The surface this binder covers is a mostly nonpolar face of neighbouring helices, where leucines and phenylalanines stand among small alanines and glycines, with arginines toward either end. It belongs to a DUF4267 domain-containing protein from a Thermoleophilaceae bacterium.

The target sequence, possibly one domain of that protein: MPSTRTLTTAFALSRLLFGVGLIAAPNKLSARWIGEDGERGPVQVIIRGLGARDIALSAGALACLRNDDQLAIWLAGAIVADLTDVASIFAPPASQLPDNARLGTVLLGGGAAAAGAALLSRVKG

The starting design, a three-helix minibinder of 65 residues: DFFELFRLTFVTNVLIVAVVKADEDDDEDGEEIVEDAVEGLKAFDDDVDDEEIEEFKDSFRAAAA

This is the structural model for those sequences.
């Protein structure tokens, strides 16, 4: 059975990689999420900010792997961010979104929130 | 490119949930999580094939063992 630290490291590294992707290629990573709007400059400013959010959450968790109290704070922050992503994809009408945008967001954001919650439960004992 | 990052991130998150659940309750609960995740992945990502799916399932079994 992998340790909680191993699982948390994997969680954080995958989020870090995704965040880097959002900064490096905002249009490509957003095409299935928000469609043509991902090609617009102002939208890419926002997407890169989202990437920076994911990097910051990842770095915080990695910096606190040996401190359960501090790690729990970073995991809770990640859960809030992920659940906000999921809730937000349901705010606009489906007709304004690419096909499968809601499915992809629920899978990725919901999956990340569930993983964060599982890790949080292990950290708090 | 996008689908590769999606698959890596999604599979990683599902494995975490499934392994923790298998450790807390039993392997059957973890396997249900993996099976539900496979259904979602197939619905979203047309390019995933049976070989990738079996590798994902094998990763869960190895981690849960």
């Amino acid at each position: 059975m992998p340790s909680t630290r191993t699982l948390t490291t994997a969680f954080a590294l995958s989020r870090l990689l995704f965040g880097v992707g959002l900064i490096a290629a905002p249009n490509k990573l957003s095409a299935r999420w928000i469609g043509e709007d991902g090609e617009r400059g102002p939208v890419q400013v926002i997407i890169r900010g989202l990437g920076a959010r994911d990097i910051a959450l990842s770095a915080g968790a990695l910096a606190c792997l040996r401190n359960d109290d501090q790690l729990a704070i970073w995991l809770a922050g990640a859960i809030v961010a992920d659940l906000t992503d999921v809730a937000s994809i349901f705010a606009p009408p489906a007709s304004q979104l690419p096909d499968n945008a809601r499915l992809g967001t629920v899978l990725l954001g919901g999956g990340a929130a569930a993983a964060g919650a599982a890790l949080l439960s292990r950290v708090k004992g | 490119d996008f689908f590769e990052l999606f698959r890596l991130t999604f599979v990683t998150n599902v494995l975490i949930v499934a392994v923790v659940k298998a450790d807390e309750d039993d392997d059957e609960d973890g396997e249900e999580i993996v099976e539900d995740a496979v259904e979602g992945l197939k619905a979203f990502d047309d390019d995933v094939d049976d070989e990738e799916i079996e590798e994902f399932k094998d990763s869960f079994r190895a981690a849960a063992a």

The binder's first helix makes most of the contacts, helped by Phe44 on the second and Ala63 on the third. All structures and binding effects here, however believable, are computed rather than measured. Each round makes mutations in the working design, the best binder so far, and they carry forward only if the prediction improves.

What happens with Val20→Ser and Phe44→Gln? Val20 rests against target Ala118 and Arg122, while Phe44 covers target Asn100, Leu103, Gly104 and Leu107. The variant comes out behind in the prediction. Ser20 hardly reaches the target, and Gln44 loses the leucine contacts, though it forms hydrogen bonds with target Arg32 and the Gly104 backbone. These bonds probably fail to repay the lost nonpolar packing.

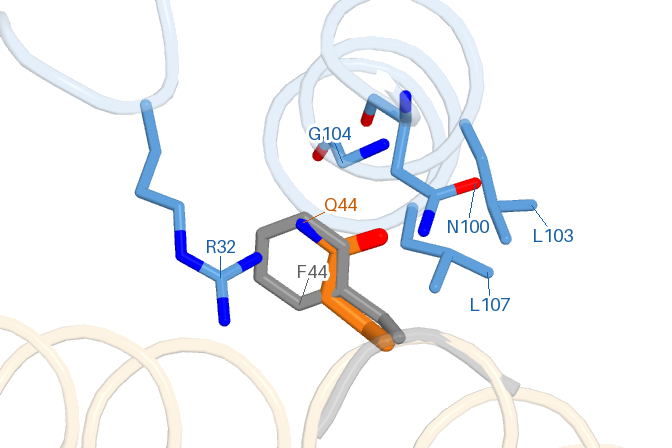
Phe44→Gln near target Arg32, Leu103, Gly104 and Leu107, with the old side chain gray, the new one orange and the target's residues blue. Dashes in these pictures mark polar contacts in a single prediction; the text counts only contacts that most of the models share.

How do Phe3→Leu and Phe10→Gln fare? These first-helix rings lie against target Arg32 and Leu107, respectively. The modelled interaction gets weaker. Both replacements keep those partners, and Gln10 adds a hydrogen bond to the Leu107 backbone. The broad aromatic surfaces may be missed, but the contacts do not say which matters more.

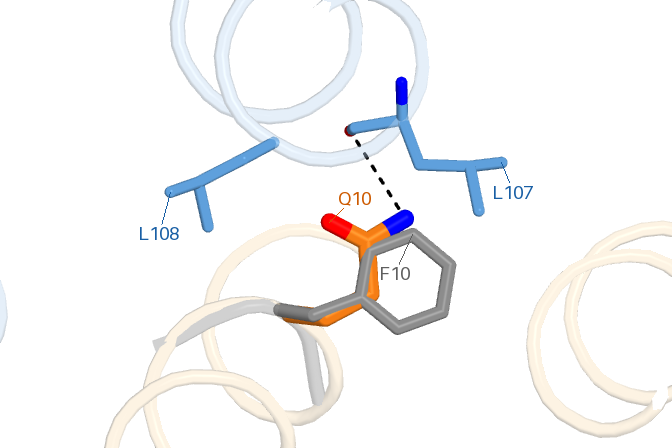
Phe10→Gln beside target Leu107 and Leu108.

What follows from Phe6→Gln with Ala63→Val? Phe6 sits on target Gly104, Leu107 and Leu108, and Ala63 meets target Pro2. In the prediction, this pair comes out behind. Val63 keeps its partner, while Gln6 turns toward target Phe18 and hydrogen-bonds to the Leu29 backbone. Burying a polar amide in such oily surroundings is a likely cost.

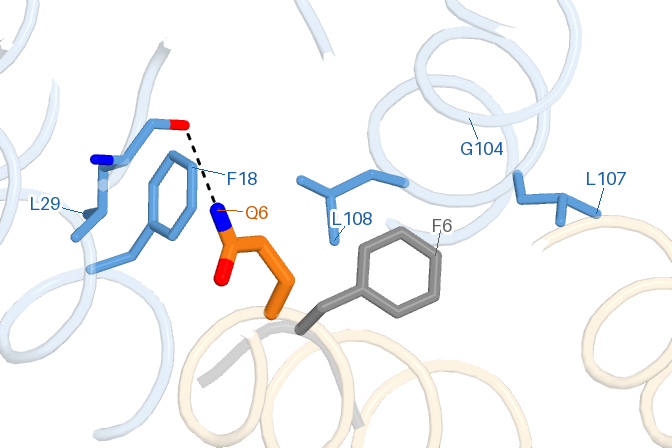
Phe6→Gln among target Phe18, Leu29, Leu107 and Leu108.

What about Val17→Tyr, Glu24→Ser and Ala63→Phe together? Val17 contacts target Ala114 and Ala115, Glu24 grazes target Ser121, and Ala63 lies by target Pro2. The result is a weaker modelled interaction. Tyr17 holds only Ala114, Ser24 has no lasting contact, and Phe63 finds no new partner. Tyrosine may fit the alanine patch less snugly than valine, though the other mutations could share the blame.

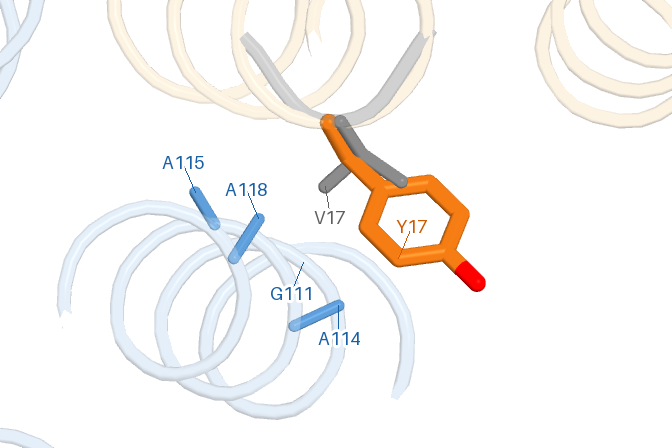
Val17→Tyr facing target Gly111, Ala114, Ala115 and Ala118.

Where do Phe6→Met and Asn13→Ser lead? Phe6 covers target Gly104, Leu107 and Leu108, and Asn13 nestles against Gly111, Ala112 and Ala115 farther along the same target helix. The design comes out far behind in the prediction. It cannot be placed reliably on the target, so there are no new contacts to explain the loss.

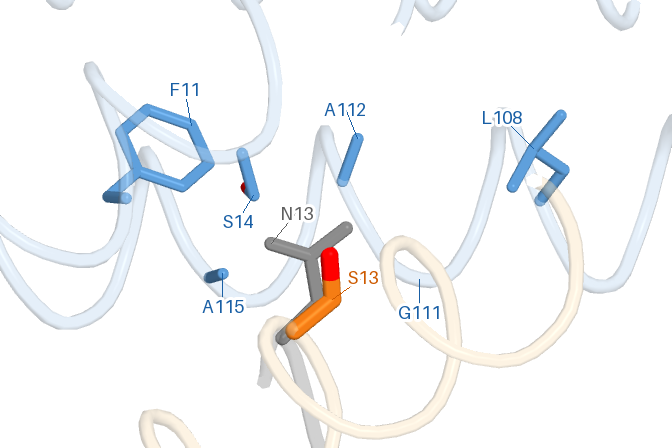
Asn13→Ser with target Gly111, Ala112 and Ala115.

What is the effect of Thr9→Asn and Lys42→Glu? Thr9 touches target Leu108, whereas Lys42, on the second helix, has no regular partner on the target. The modelled interaction stays about as strong, and neither mutation is kept. Asn9 retains Leu108, adds target Ser14 and Phe18, and hydrogen-bonds to the Ser14 backbone, while Glu42 remains off the interface. The cost of stripping water from the amide may cancel its extra contacts.

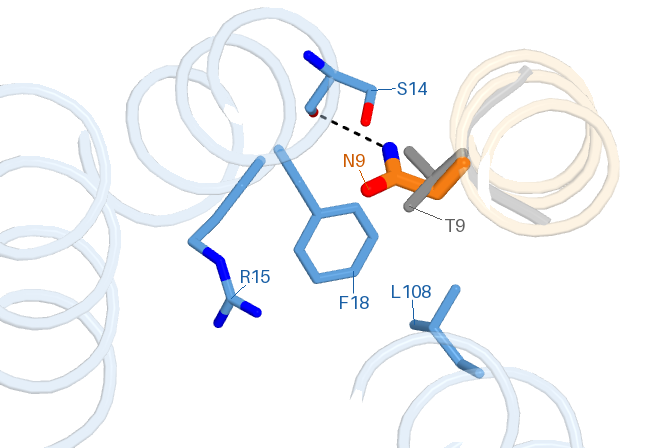
Thr9→Asn among target Ser14, Arg15, Phe18 and Leu108.

How does the binder take Leu5→Tyr, Asn13→Phe and Asp23→Leu? Leu5 leans on target Leu17, Phe18 and Leu29, and Asn13 on the small residues around target Gly111. Asp23 touches target Met1 and forms a salt bridge with Arg122. The modelled interaction gets much weaker, and no dependable arrangement of the complex emerges. A rigid ring could crowd position 13, but this round cannot separate that from the other changes.

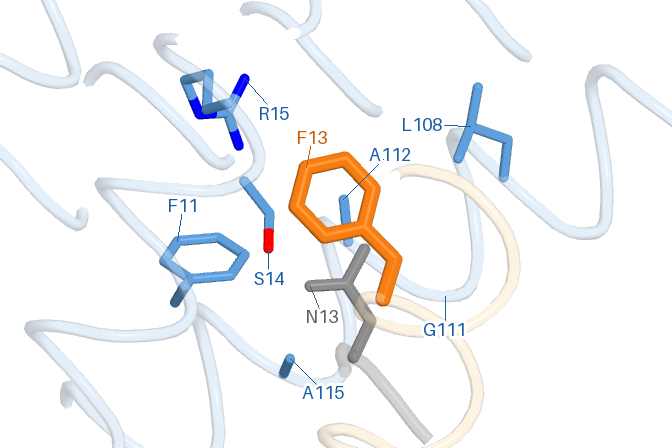
Asn13→Phe near target Phe11, Gly111, Ala112 and Ala115.

What comes of Thr12→Gln and Ala43→Leu? Thr12 lies against target Ala10 and Ser14, and Ala43 just brushes target Asn100 and Leu103. The prediction puts the variant behind. Gln12 keeps only Ala10, and Leu43 merely skims Leu103. The short threonine seems better matched to this close approach, and the leucine appears to offer little in return.

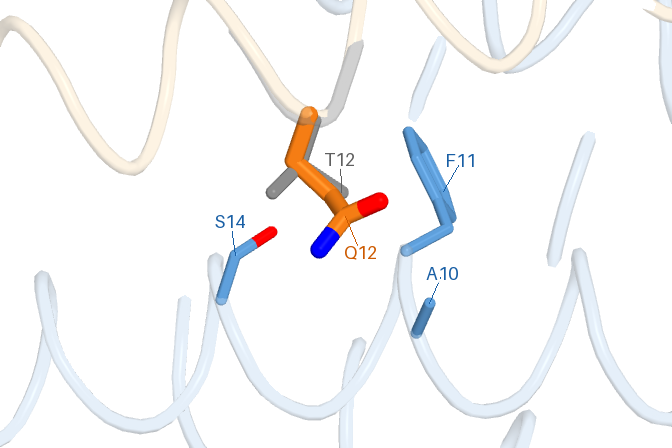
Thr12→Gln beside target Ala10, Phe11 and Ser14.

And if the mutations are Ile16→Leu and Phe44→Thr? Ile16 bridges two target helices, touching Leu7 and Phe11 on one and Ala115 and Leu119 on the other. Phe44 covers the patch around target Gly104. This design lands far behind in the prediction, with no trustworthy placement. Altered branching at 16 or the missing ring at 44 could each undo the packing.

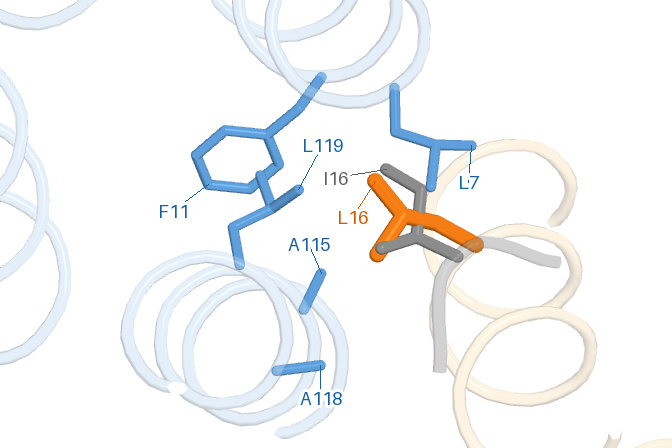
Ile16→Leu among target Leu7, Phe11, Ala115 and Leu119.

What do Ala64→Leu and Ala65→Arg do at the binder's tail? Both alanines make only glancing contact with target Met1. The variant comes out about level in the prediction, so the working design stands. Leu64 now settles on Met1 and Arg65 still only grazes it, but binder Val19 loses its hold there. One contact may simply replace another.

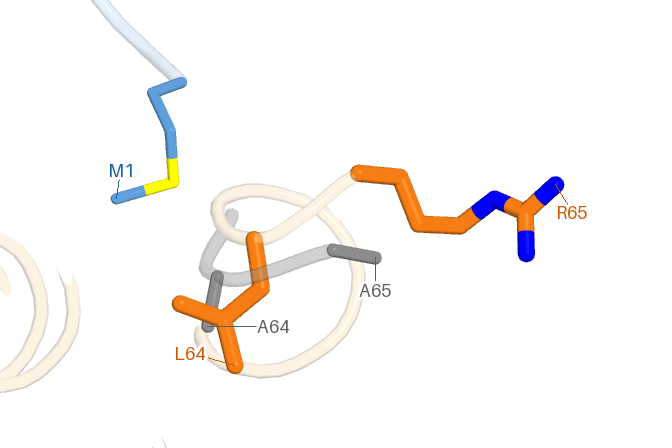
Ala64→Leu and Ala65→Arg next to target Met1.

How does Phe6→Lys play out alongside Ala64→Met? Phe6 lies over target Gly104, Leu107 and Leu108, while Ala64 scarcely meets target Met1. The modelled interaction weakens. Lys6 touches target Leu29 and Leu108 and hydrogen-bonds to the Leu29 backbone. Met64 gains Met1, but binder Val19 leaves it, and binder Ala63 loses target Pro2. As with glutamine, a hydrogen bond probably does not make up for placing a polar group among leucines.

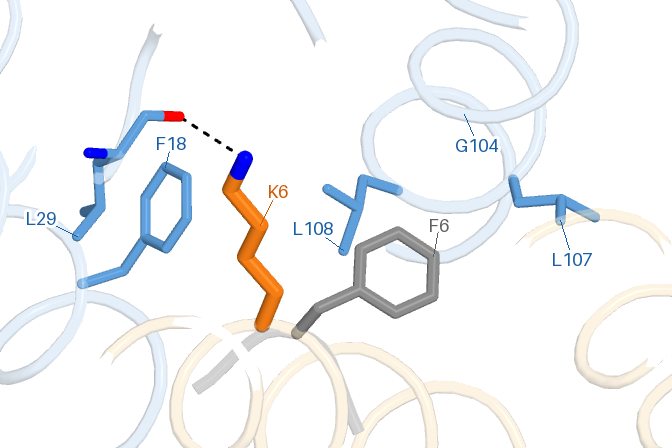
Phe6→Lys with target Phe18, Leu29, Leu107 and Leu108.

What if tyrosine enters twice, as Phe10→Tyr and Asp23→Tyr? Phe10 rests on target Leu107, and Asp23 contacts target Met1 while pairing with Arg122. The modelled interaction is essentially unchanged, and the pair is set aside. Tyr10 keeps Leu107, and Tyr23 lies against Met1 and Arg122. The salt bridge thus looks replaceable, perhaps because a ring along the arginine compensates.

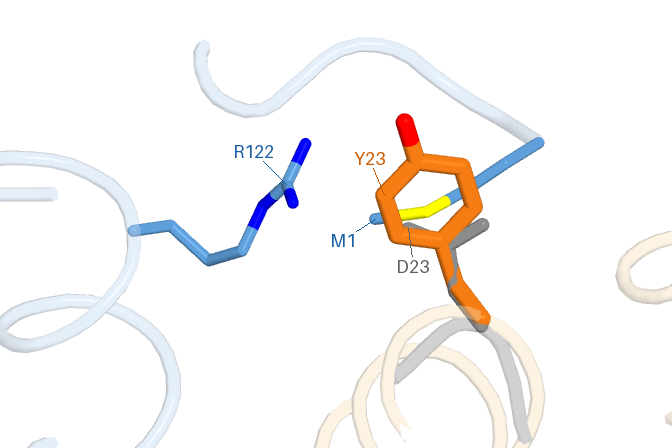
Asp23→Tyr beside target Met1 and Arg122.

What results from Thr9→Trp, Ile16→Met and Ala43→Trp? Thr9 meets target Leu108, Ile16 sits among target Leu7, Phe11, Ala115 and Leu119, and Ala43 skirts target Asn100 and Leu103. A far weaker modelled interaction follows, and the binder's position becomes uncertain. The tryptophans may be too bulky, or flexible methionine may fill the isoleucine's place poorly, but there are no reliable contacts to decide it.

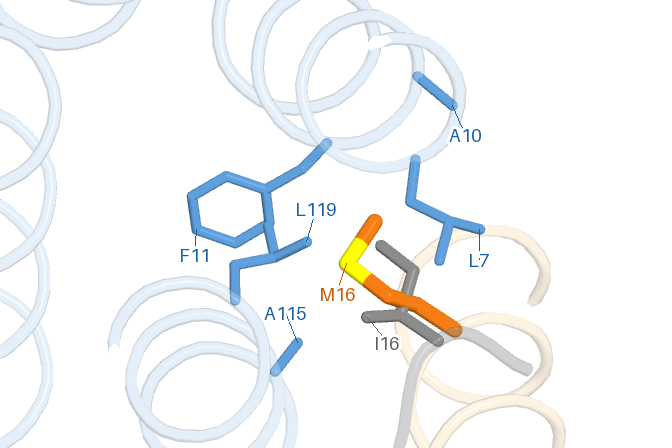
Ile16→Met near target Leu7, Phe11, Ala115 and Leu119.

How does a round of Phe10→Tyr, Asn13→His and Asp23→Pro go? On the target, Phe10 touches Leu107, Asn13 touches Gly111, Ala112 and Ala115, and Asp23 engages Met1 and Arg122. The trio comes out behind in the prediction. Tyr10 and His13 keep the old partners, and His13 adds target Phe11 and a hydrogen bond to the Ala112 backbone. Pro23 loses contact and may disturb its helix, though the larger histidine could also strain the fit.

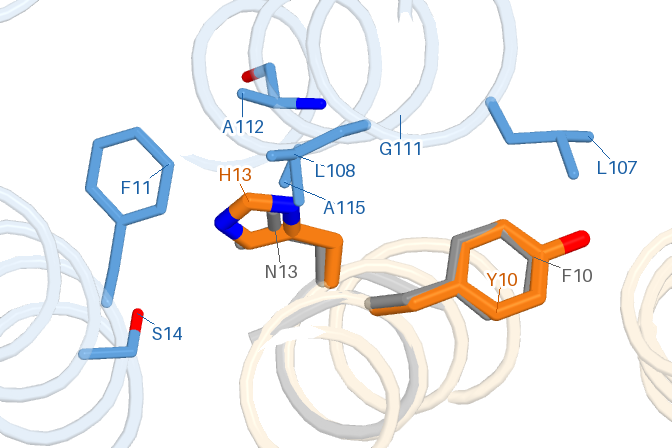
Asn13→His and Phe10→Tyr with target Phe11, Leu107, Gly111 and Ala112.

What if Phe10→Tyr comes with Asn13→Lys instead? Again Phe10 starts on target Leu107, and Asn13 on target Gly111, Ala112 and Ala115. The modelled interaction gets weaker. Tyr10 stays on Leu107, while Lys13 trades Ala115 for target Leu108, which binder Thr9 gives up. Since Tyr10 also appears in a neutral round, suspicion falls on the long, charged lysine against an uncharged patch.

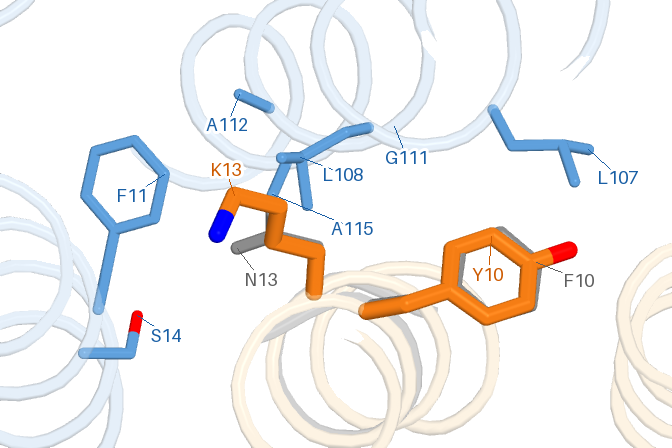
Asn13→Lys and Phe10→Tyr along target Leu107, Leu108, Gly111 and Ala112.

Where do Phe2→Ala, Val20→Ile and Phe44→Trp leave the design? On the target, Phe2 contacts Leu29 and Arg32, Val20 contacts Ala118 and Arg122, and Phe44 covers Asn100, Leu103, Gly104 and Leu107. The variant comes out ahead in the prediction and becomes the working design. Ile20 additionally reaches target Leu7 and Leu119, Trp44 keeps all but Asn100, and Ala2 sits by target Lys28 and Leu29. Binder Glu24 also gains a salt bridge with target Arg122. Fuller nonpolar packing at 20 and 44 is a plausible cause, though no mutation is tested alone.

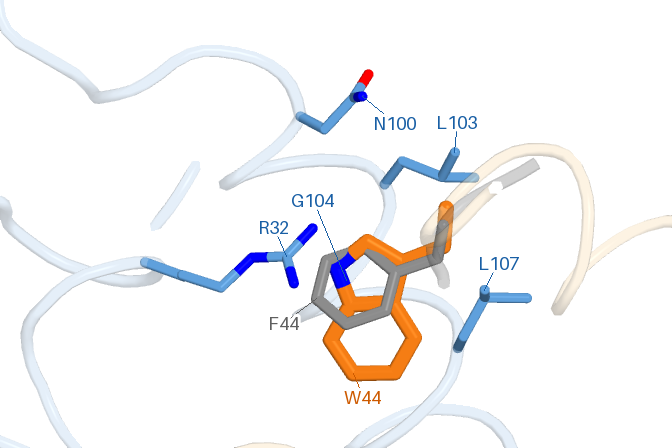
Phe44→Trp over target Asn100, Leu103, Gly104 and Leu107.

What happens when this design receives Phe6→Leu and Thr9→Tyr? Here Phe6 lies against target Phe18, Leu29 and Leu108, and Thr9 against Leu108. The modelled interaction gets stronger, and both mutations carry forward. Leu6 keeps the same partners, Tyr9 stretches across target Ser14, Arg15 and Phe18, and binder Trp44 picks up Leu108, although binder Ile16 loses target Leu7. Leucine may preserve the oily contact while leaving room for the neighbouring rings, so the credit goes to the pair.

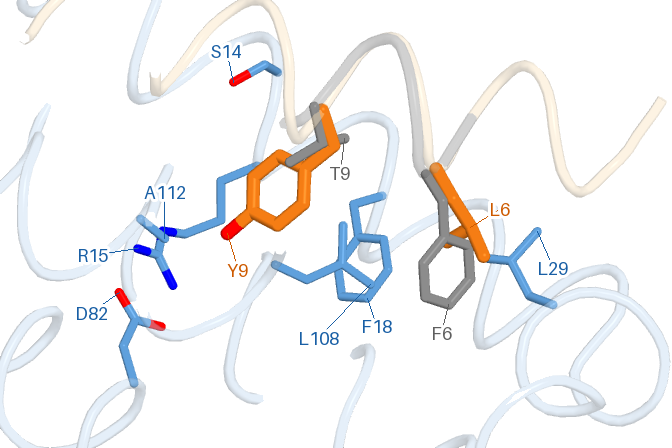
Thr9→Tyr and Phe6→Leu among target Ser14, Arg15, Phe18, Leu29 and Leu108.

How about Leu5→Thr, Ile20→Tyr and Asp23→Leu? Leu5 now touches target Leu17 and Leu29, Ile20 sits among target Leu7, Ala118, Leu119 and Arg122, and Asp23 holds target Met1 and Arg122. The prediction leaves this variant far behind. Tyr20 keeps its neighbours and hydrogen-bonds to target Thr4, but Thr5 loses Leu29, and Leu23 gives up the salt bridge for only faint contact. Loosening both ends of the helix may explain the drop.

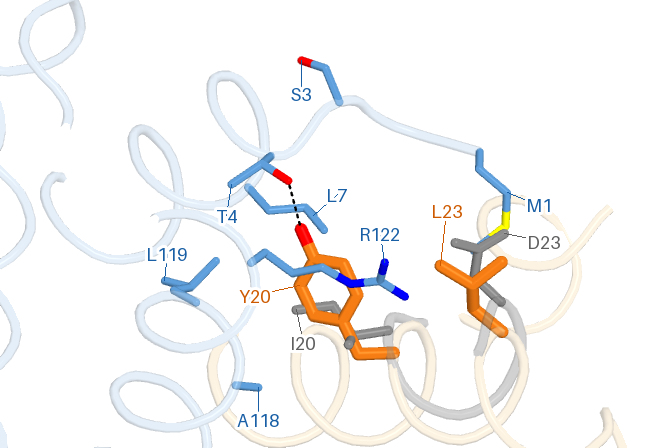
Ile20→Tyr and Asp23→Leu near target Met1, Thr4, Leu7 and Arg122.

What comes of Leu5→Phe with Ala63→Leu? Leu5 rests on target Leu17 and Leu29, and Ala63 on target Pro2. The pair comes out ahead in the prediction and joins the working design. Phe5 adds target Phe18 to the leucine contacts, and Leu63 stays on Pro2. The larger nonpolar surfaces probably outweigh the losses elsewhere, where binder Ala2 leaves target Leu29 and binder Thr12 leaves target Ala10.

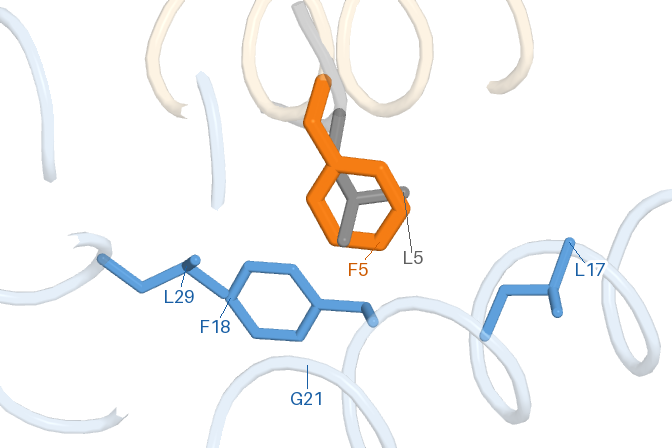
Leu5→Phe against target Leu17, Phe18, Gly21 and Leu29.

Which design is best overall? It is this last working design, which comes out far ahead of the start in the prediction and has a confidently modelled interface. It carries Phe2→Ala, Leu5→Phe, Phe6→Leu, Thr9→Tyr, Val20→Ile, Phe44→Trp and Ala63→Leu.

Its sequence: DAFEFLRLYFVTNVLIVAVIKADEDDDEDGEEIVEDAVEGLKAWDDDVDDEEIEEFKDSFRALAA

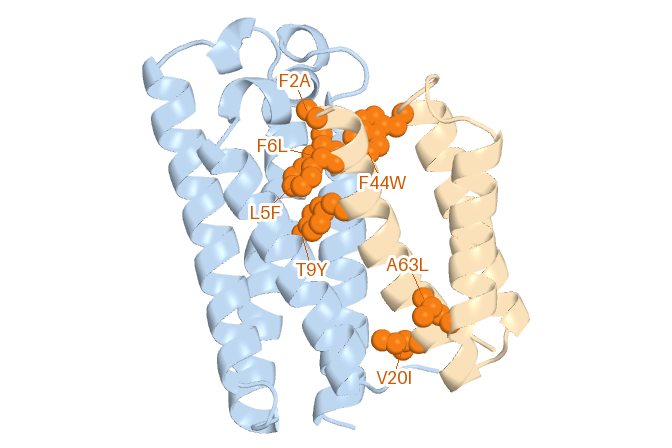
The whole final complex, with the target pale blue, the binder pale orange and the side chains that differ from the start as orange spheres.

So what does this target want from a binder? The predictions favor a long helix with a closely fitted, mostly nonpolar face. At one end, binder Phe5, Leu6 and Tyr9 gather around target Phe18, while aromatic rings at binder positions 10 and 44 cover target Leu107 and its surroundings. At the other, branched isoleucines at 16 and 20 span two target helices, and acidic residues at 23 and 24 pair with target Arg122, though tyrosine appears tolerated at 23. In between, where the target offers glycine, alanine and serine, the predictions favor keeping the binder's compact Thr12, Asn13 and Val17.

They disfavor polar or charged replacements at 6, smaller polar ones at 5, 10, 20 and 44, and trading nonpolar packing for a hydrogen bond. Every variant that alters binder Asn13 or Ile16 also falls behind. Because the mutations always come in groups, each of these preferences remains an inference.